# Fitting an antibody to a mixed-charge face of a UPF0434 protein

How do you bind a surface where acids, bases and greasy side chains sit close together? A charge that suits one neighbour may repel the next, and any polar group buried on binding must give up its water. That is the problem posed by UPF0434 protein DPQ33_05315 from Oceanidesulfovibrio indonesiensis.

Target sequence: MAIDKELLDILVSPKTKAPVTLTEDGEGLYCEQEKMVYPIRDDIPIMLVEEAIPFDEWQRGKRQAIKPGKV

The binder is an antibody Fv with a heavy chain (HC) and a light chain (LC), each numbered sequentially.

Starting design: VH: QVQLQQPGAELVKPGASVKLSCKASGYTFDDYSMHWVKQRPGRGLEWIGRIDPGSGRTKYNEKFKSKATLTVDKPSSTAYMQLSSLTSEDSAVYYCARIYDVATGLMDYWGQGTTVTVSS VL: QAVVTQESALTTSPGETVTLTCRSSTGAVTTLNYANWVQEKPDHLFTGLIGGTSKRMPGVPARFSGSLIGNKAALTITGAQTEDEAIYFCALLINGVWVFGGGTKLTVL

In silico complex, binder last:
């Protein structure tokens, strides 16, 4: 297990503070209340609202959110 | 109604390869991972690997990494497992099983299995 | 190599409560092992009952429940029925690999 169990117990959605749970594939943190997955990249939880991916798109293999323009 | 259809039997010679099929219906094929499981009489179940049809990504049990190759054909909603260099140890029933979602890991629907017999 | 251990056989009677357990050689079973319970009936009829430790598949009778008890995953059948006579496999996700237990033959007499 790459992510510490104690860290998983305290992580919450950055948007709603709702609980998150690790996905079975080990690649994301699922917020059931929001139906959104926060990706884990290189064992680092990316707890940012703009990086969240809808659960149904996650199931289809999407791993990158559509981001606003950046410069 | 979710269905996973597998051929009932395959008779193969030692040293050959076989490609087992698992045709899915009743759901969106790309949305669900597919697992493959081996059962030998009296020896329980062994997980072979999984394939994510949407991305094509695979994960194998290390024990089967040189034996099994998992693929999908999206247009026909069919998952395949090729078994290579067959020996008598490969004689078994092989199942495909769907994962409901990555939140639960629930193996909800199973095919009825293909009995592979490797004749000497 | 992880080993998952189940009772080899259990006997119960109609109406009784029976609990099947599932232990990991690598440590305590937690929700991160996504415990699955699968029923095998004659002619290779496999049906998923429970995944993610406690999530019951739609259509599975409410008498089946999943939990963690001590350091093990558990399947409890509250009010066993004769049609529950089957082999029950647990599977645990351990370090990215699904590992099945040896199966418990449940006899309902």
């Amino acid at each position: 297990m790459a992510i510490d169990k104690e860290l998983l117990d305290i992580l919450v959605s950055p948007k709603t503070k709702a609980p998150v749970t690790l996905t079975e594939d080990g690649e994301g943190l699922y917020c059931e209340q929001e139906k959104m997955v926060y990706p884990i990249r290189d064992d680092i939880p990316i707890m940012l609202v703009e990086e969240a991916i809808p659960f149904d798109e996650w199931q289809r293999g999407k791993r990158q959110a559509i981001k606003p323009g950046k410069v | 109604q979710v269905q996973l259809q597998q051929p009932g039997a395959e008779l193969v010679k030692p040293g050959a390869s076989v490609k087992l099929s698992c045709k899915a219906s009743g759901y969106t094929f790309d949305d669900y991972s597919m697992h493959w499981v081996k059962q030998r009489p009296g020896r329980g179940l062994e997980w072979i690997g999984r394939i994510d049809p949407g991305s094509g990504r695979t994960k194998y049990n290390e024990k089967f990494k040189s034996k099994a190759t998992l693929t999908v054909d999206k247009p026909s909603s069919t998952a395949y497992m090729q078994l290579s260099s067959l020996t008598s140890e490969d004689s078994a029933v092989y199942y495909c099983a769907r994962i409901y979602d990555v939140a639960t890991g629930l193996m909800d629907y199973w095919g009825q299995g293909t009995t592979v017999t490797v004749s000497s | 190599q992880a080993v998952v251990t189940q009772e080899s056989a259990l006997t119960t009677s109609p109406g009784e409560t029976v609990t099947l357990t599932c232990r990991s050689s690598t440590g305590a079973v937690t929700t991160l092992n996504y415990a699955n319970w699968v029923q095998e009936k004659p002619d290779h009829l496999f049906t998923g009952l429970i995944g993610g430790t406690s999530k019951r598949m739609p259509g599975v009778p409410a008498r089946f429940s999943g939990s963690l008890i001590g350091n093990k995953a558990a399947l409890t059948i509250t009010g066993a029925q004769t049609e529950d006579e089957a082999i029950y496999f647990c599977a645990l996700l351990i370090n990215g690999v699904w590992v099945f237990g040896g199966g418990t033959k449940l006899t309902v007499l």

Every structure and effect here comes from a predictive model, with no binding measured. A script picks the replacements, and each mutant is compared with the reference, the best design so far.

At the start, HC V102 and A103 lie against target T23, Y30 and F55. Target E24 is surrounded by HC R50 and V102 and LC Y34, L93 and W98.

## 1. HC D31R

Q: HC D31, in CDR-H1, rests against target R60 and forms a salt bridge with it. What happens when its charge is reversed?

A: Predicted affinity is higher, and D31R enters the reference. The arginine pairs with target D56 and lies against Q59, while HC D30 takes over the bridge to R60. The loop probably benefits from matching both charges on this helix.

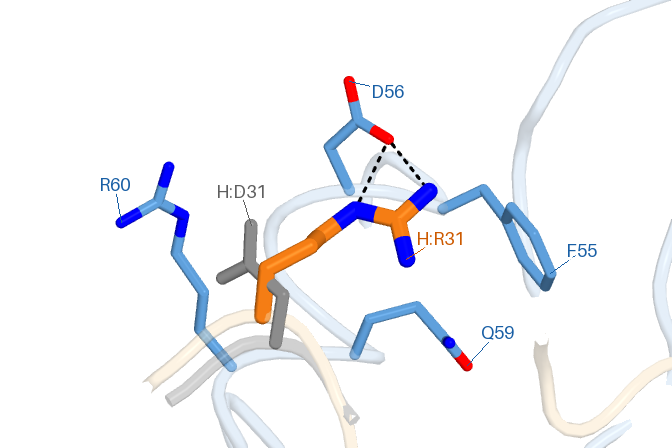
HC D31R near target F55, D56, Q59 and R60, with old side chains gray, new ones orange and target residues blue. Throughout, dashed lines are the polar contacts of just the one model drawn; the text counts only contacts that most of the models share.

## 2. HC R31H and G105S

Q: HC R31 contacts target D56 and Q59, and HC G105, in CDR-H3, grazes E24. How do histidine and serine fare?

A: This mutant is far less likely to bind, by the model, which finds no reliable placement for it. Shorter and mostly neutral, histidine may lose the D56 bridge, or serine may crowd E24. The effects cannot be separated.

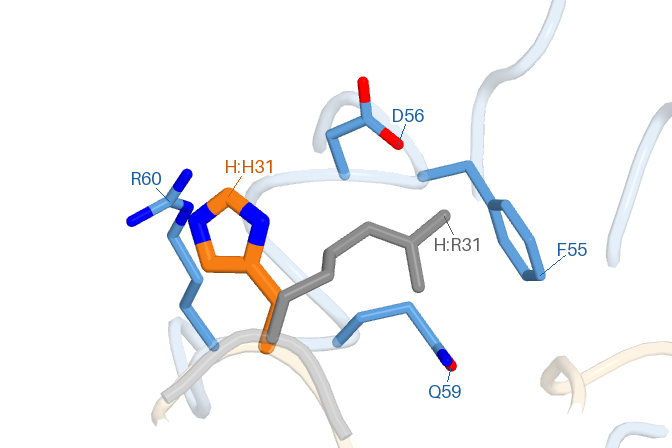
HC R31H overlaid on the reference pose, with target F55, D56, Q59 and R60.

## 3. HC T28N and D101G

Q: HC T28, in CDR-H1, brushes target R60, while HC D101, in CDR-H3, sits against F55. What follows from replacing both?

A: Predicted binding is much weaker, and the docking is uncertain. Glycine could loosen CDR-H3 and forfeit the F55 contact, though T28N may also contribute.

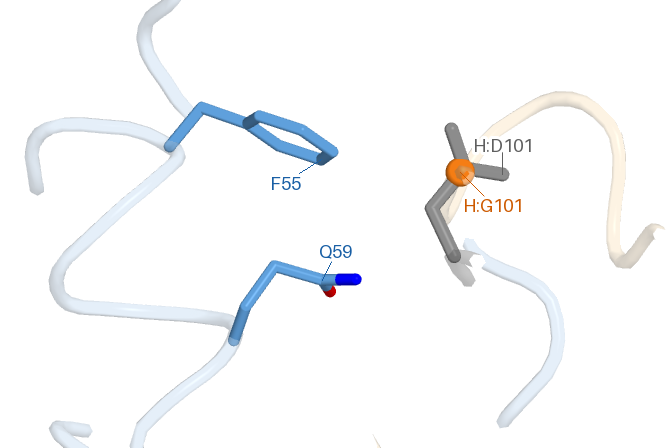
HC D101G beside target F55 and Q59.

## 4. LC Y34F

Q: LC Y34, in CDR-L1, hydrogen-bonds to the backbone of target L22 and T23, and presses against T23 and E24. What does removing its hydroxyl do?

A: Predicted affinity is much higher, so Y34F joins the reference. The ring keeps its T23 and E24 contacts without the hydrogen bonds. Perhaps those bonds did not repay the cost of burying the hydroxyl.

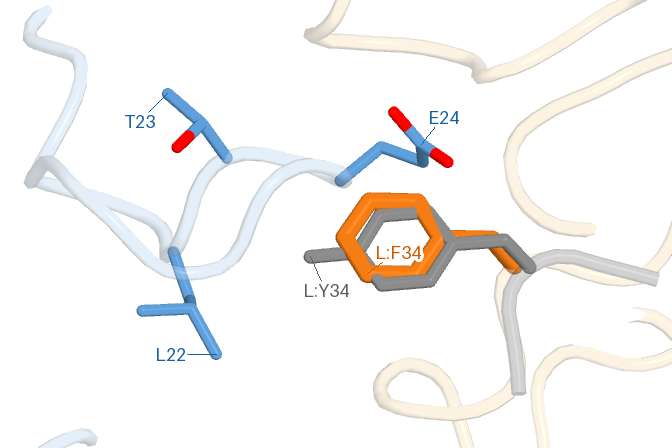
LC Y34F with target L22, T23 and E24.

## 5. HC G54R and R57H

Q: In CDR-H2, HC G54 skims target R60, and HC R57 pairs with E27 while sitting near the like-charged R63. What if both change?

A: The model makes binding far less likely and settles on no convincing complex. Histidine may give up the E27 bridge, and arginine may crowd R60, but this pair cannot apportion the loss.

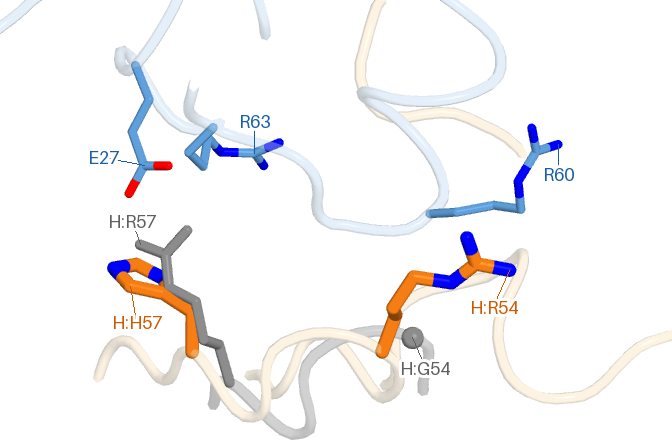
HC G54R and R57H near target E27, R60 and R63.

## 6. LC T30E

Q: LC T30, in CDR-L1, makes no lasting contact with the target. Does an acid change things?

A: Predicted affinity is about the same, and the reference stays. The glutamate bridges to target K5, and HC A103 gains contact with F55. An exposed salt bridge may add little because water competes for both charges.

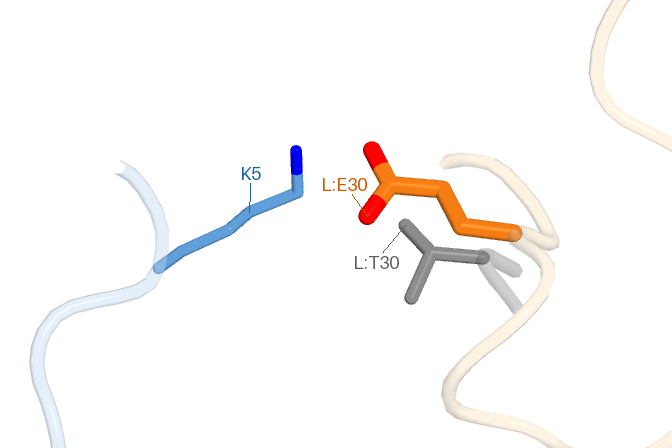
LC T30E and target K5.

## 7. HC G54E

Q: HC G54 only just reaches target R60. How does glutamate do there?

A: Predicted binding is much weaker. The glutamate lies against R60 but forms no salt bridge. The loop may need glycine's small size or backbone freedom, which an opposite charge cannot make up for.

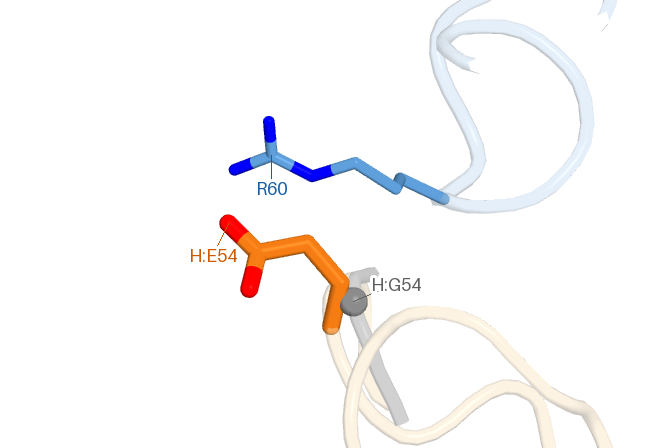
HC G54E beside target R60.

## 8. HC D101P

Q: HC D101 leans on target F55. What does proline do in its place?

A: The mutant is far less likely to bind, by the model, and has no dependable pose. Since the mutant carrying glycine here also fares poorly, aspartate may help shape CDR-H3 for its neighbours V102 and A103.

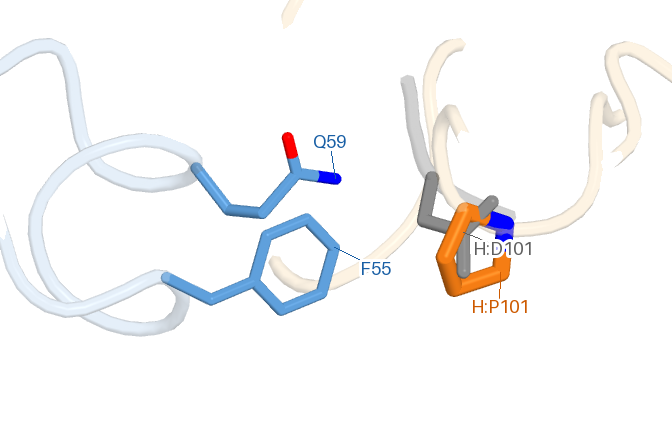
HC D101P near target F55 and Q59.

## 9. LC T30V

Q: LC T30 has no steady target partner. What about valine, similar in shape but nonpolar?

A: Predicted binding is essentially unchanged. Valine finds no partner either, suggesting that this position faces mostly solvent.

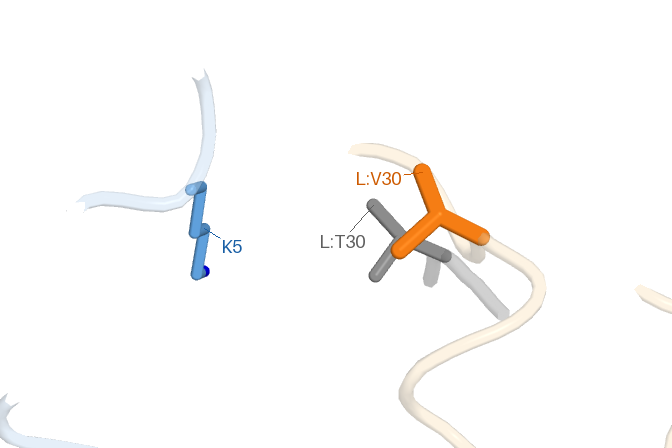
LC T30V with target K5.

## 10. LC F34W

Q: LC F34 rests on target T23 and E24. How does a larger ring compare?

A: Predicted affinity holds level, and phenylalanine stays. Tryptophan keeps those contacts and also reaches target L22. The site seems to accept either aromatic ring lacking tyrosine's hydroxyl, with no reward for extra size.

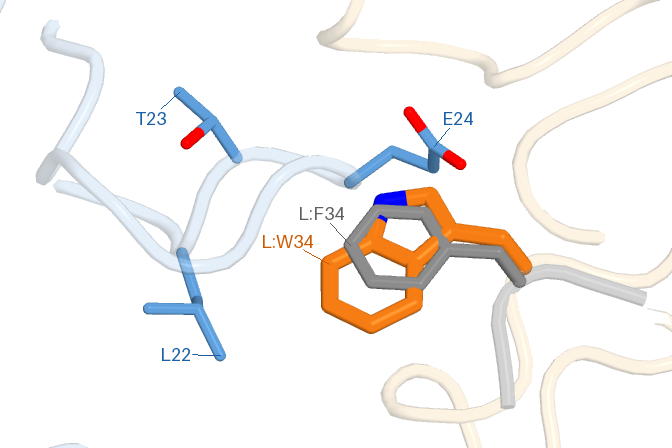
LC F34W with target L22, T23 and E24.

## 11. LC L93V

Q: LC L93, in CDR-L3, lies against target E24. What happens when it is shortened?

A: Predicted affinity is lower. Valine hardly reaches E24, probably leaving a gap beside it. New contacts from HC D52 to target G61 and R63, and from HC S55 to the R60 backbone, evidently do not compensate.

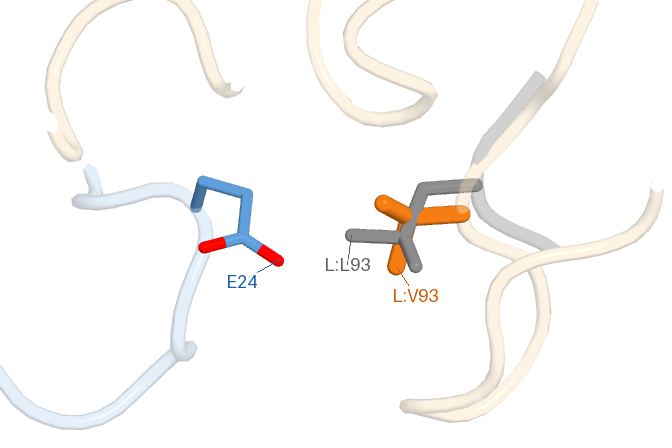
LC L93V beside target E24.

## 12. HC S55T

Q: HC S55, in CDR-H2, lightly touches target R60 and G61. Does an added methyl group matter?

A: The mutant is about as likely to bind, by the model, and is not kept. Threonine settles against G61, and LC K55 gains a salt bridge to target E32. These contacts may be too peripheral to count.

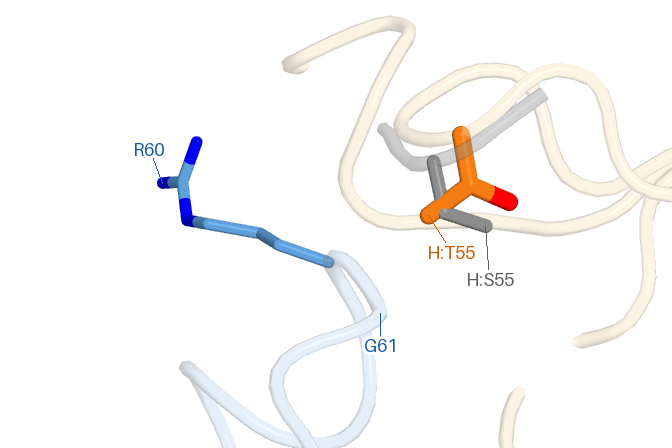
HC S55T near target R60 and G61.

## 13. HC G54R

Q: HC G54 sits at the edge of target R60. What does arginine do without R57H alongside?

A: Predicted binding is much weaker. The arginine presses against the like-charged R60, and HC R31 shifts from Q59 to R60. Repulsion may contribute, but glutamate also fares badly, so bulk or backbone strain is the likelier shared cause.

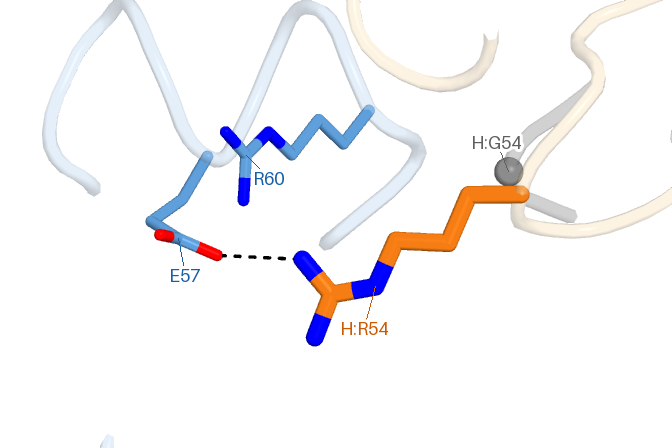
HC G54R with target E57 and R60.

## 14. HC G54T

Q: Can HC G54, with its glancing contact to target R60, give way to a small, neutral threonine?

A: Predicted affinity is lower, though the drop is smaller than with arginine or glutamate. Threonine touches R60 and hydrogen-bonds to its backbone, while HC R31 again trades Q59 for R60. Even a modest side chain appears to disturb the fit.

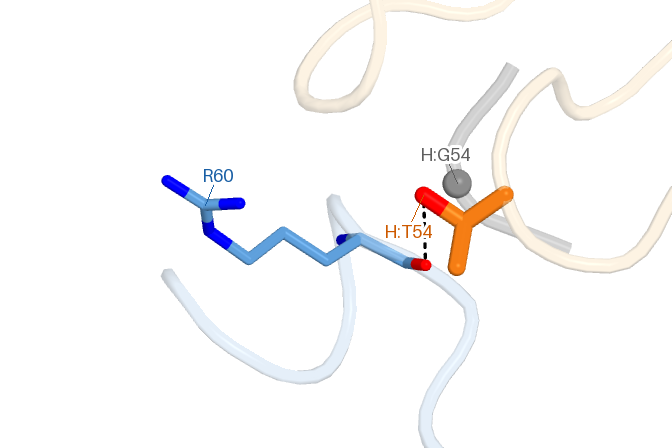
HC G54T beside target R60.

## 15. LC L32I

Q: LC L32, in CDR-L1, nestles against target K5, L8 and L22. How does its isomer fare?

A: Predicted binding barely moves, and leucine stays. Isoleucine loses L22 and only brushes K5 and L8, while HC A103 picks up F55. Either that gain offsets the loss or this patch tolerates a loose fit.

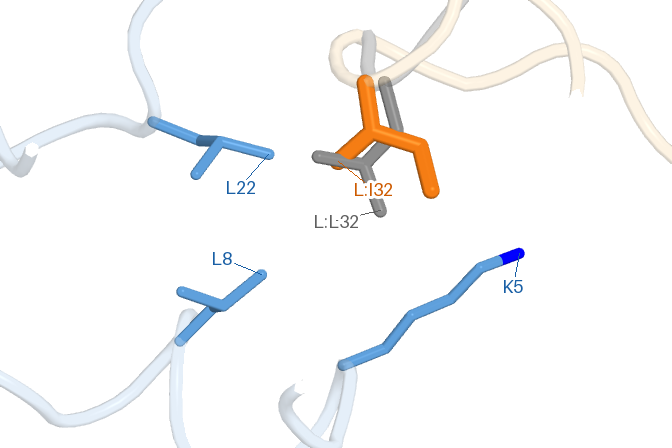
LC L32I with target K5, L8 and L22.

## 16. HC I99G and LC T30D

Q: Neither HC I99, in CDR-H3, nor LC T30 touches the target consistently. What comes of replacing them together?

A: Predicted affinity is higher, and both replacements enter the reference. LC D30 just reaches target K5, and HC G99 makes no steady contact. Nearby, HC Y100 gains a backbone hydrogen bond with Q59, and HC A103 meets F55. Glycine may let CDR-H3 settle differently, but neither replacement is tested alone, so the credit belongs to the pair.

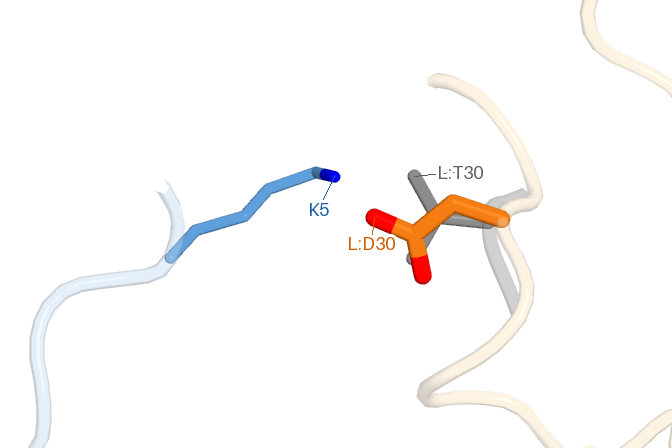
LC T30D near target K5.

## The resulting design

The best design carries HC D31R and I99G with LC T30D and Y34F. Its predicted binding is much stronger than that of the start, and the model is confident in its interface.

Final sequence: VH: QVQLQQPGAELVKPGASVKLSCKASGYTFDRYSMHWVKQRPGRGLEWIGRIDPGSGRTKYNEKFKSKATLTVDKPSSTAYMQLSSLTSEDSAVYYCARGYDVATGLMDYWGQGTTVTVSS VL: QAVVTQESALTTSPGETVTLTCRSSTGAVDTLNFANWVQEKPDHLFTGLIGGTSKRMPGVPARFSGSLIGNKAALTITGAQTEDEAIYFCALLINGVWVFGGGTKLTVL

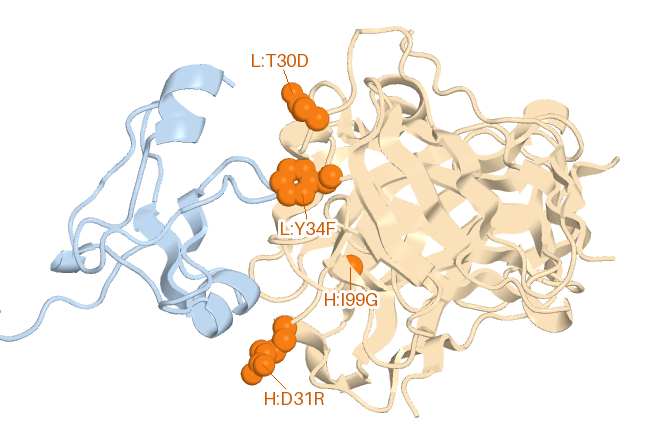
The whole final complex, with the target pale blue, the binder pale orange and side chains that differ from the start as orange spheres.

## What this target wants

The predictions favor a snug, largely nonpolar surround for target T23 and E24: phenylalanine or tryptophan at LC 34, and leucine over valine at LC 93. HC R50 and LC W98 supply E24's polar partners, and HC V102 bonds to its backbone. HC V102 and A103 also cover target F55, while LC L32 meets L8 and L22. Of these supporting residues only L32 is varied, and isoleucine serves about equally.

Around that core, the modelled interface pairs charges: HC R31 with target D56, HC D30 with R60, and HC R57 with E27. Glycine at HC 99 and aspartate at LC 30 are favored as a pair.

The predictions argue for keeping HC G54 and D101, and against tyrosine at LC 34, proline at HC 101, or any side chain tried at HC 54. They also caution against choosing by contacts alone, since an added salt bridge can leave predicted affinity flat and removing hydrogen bonds can raise it.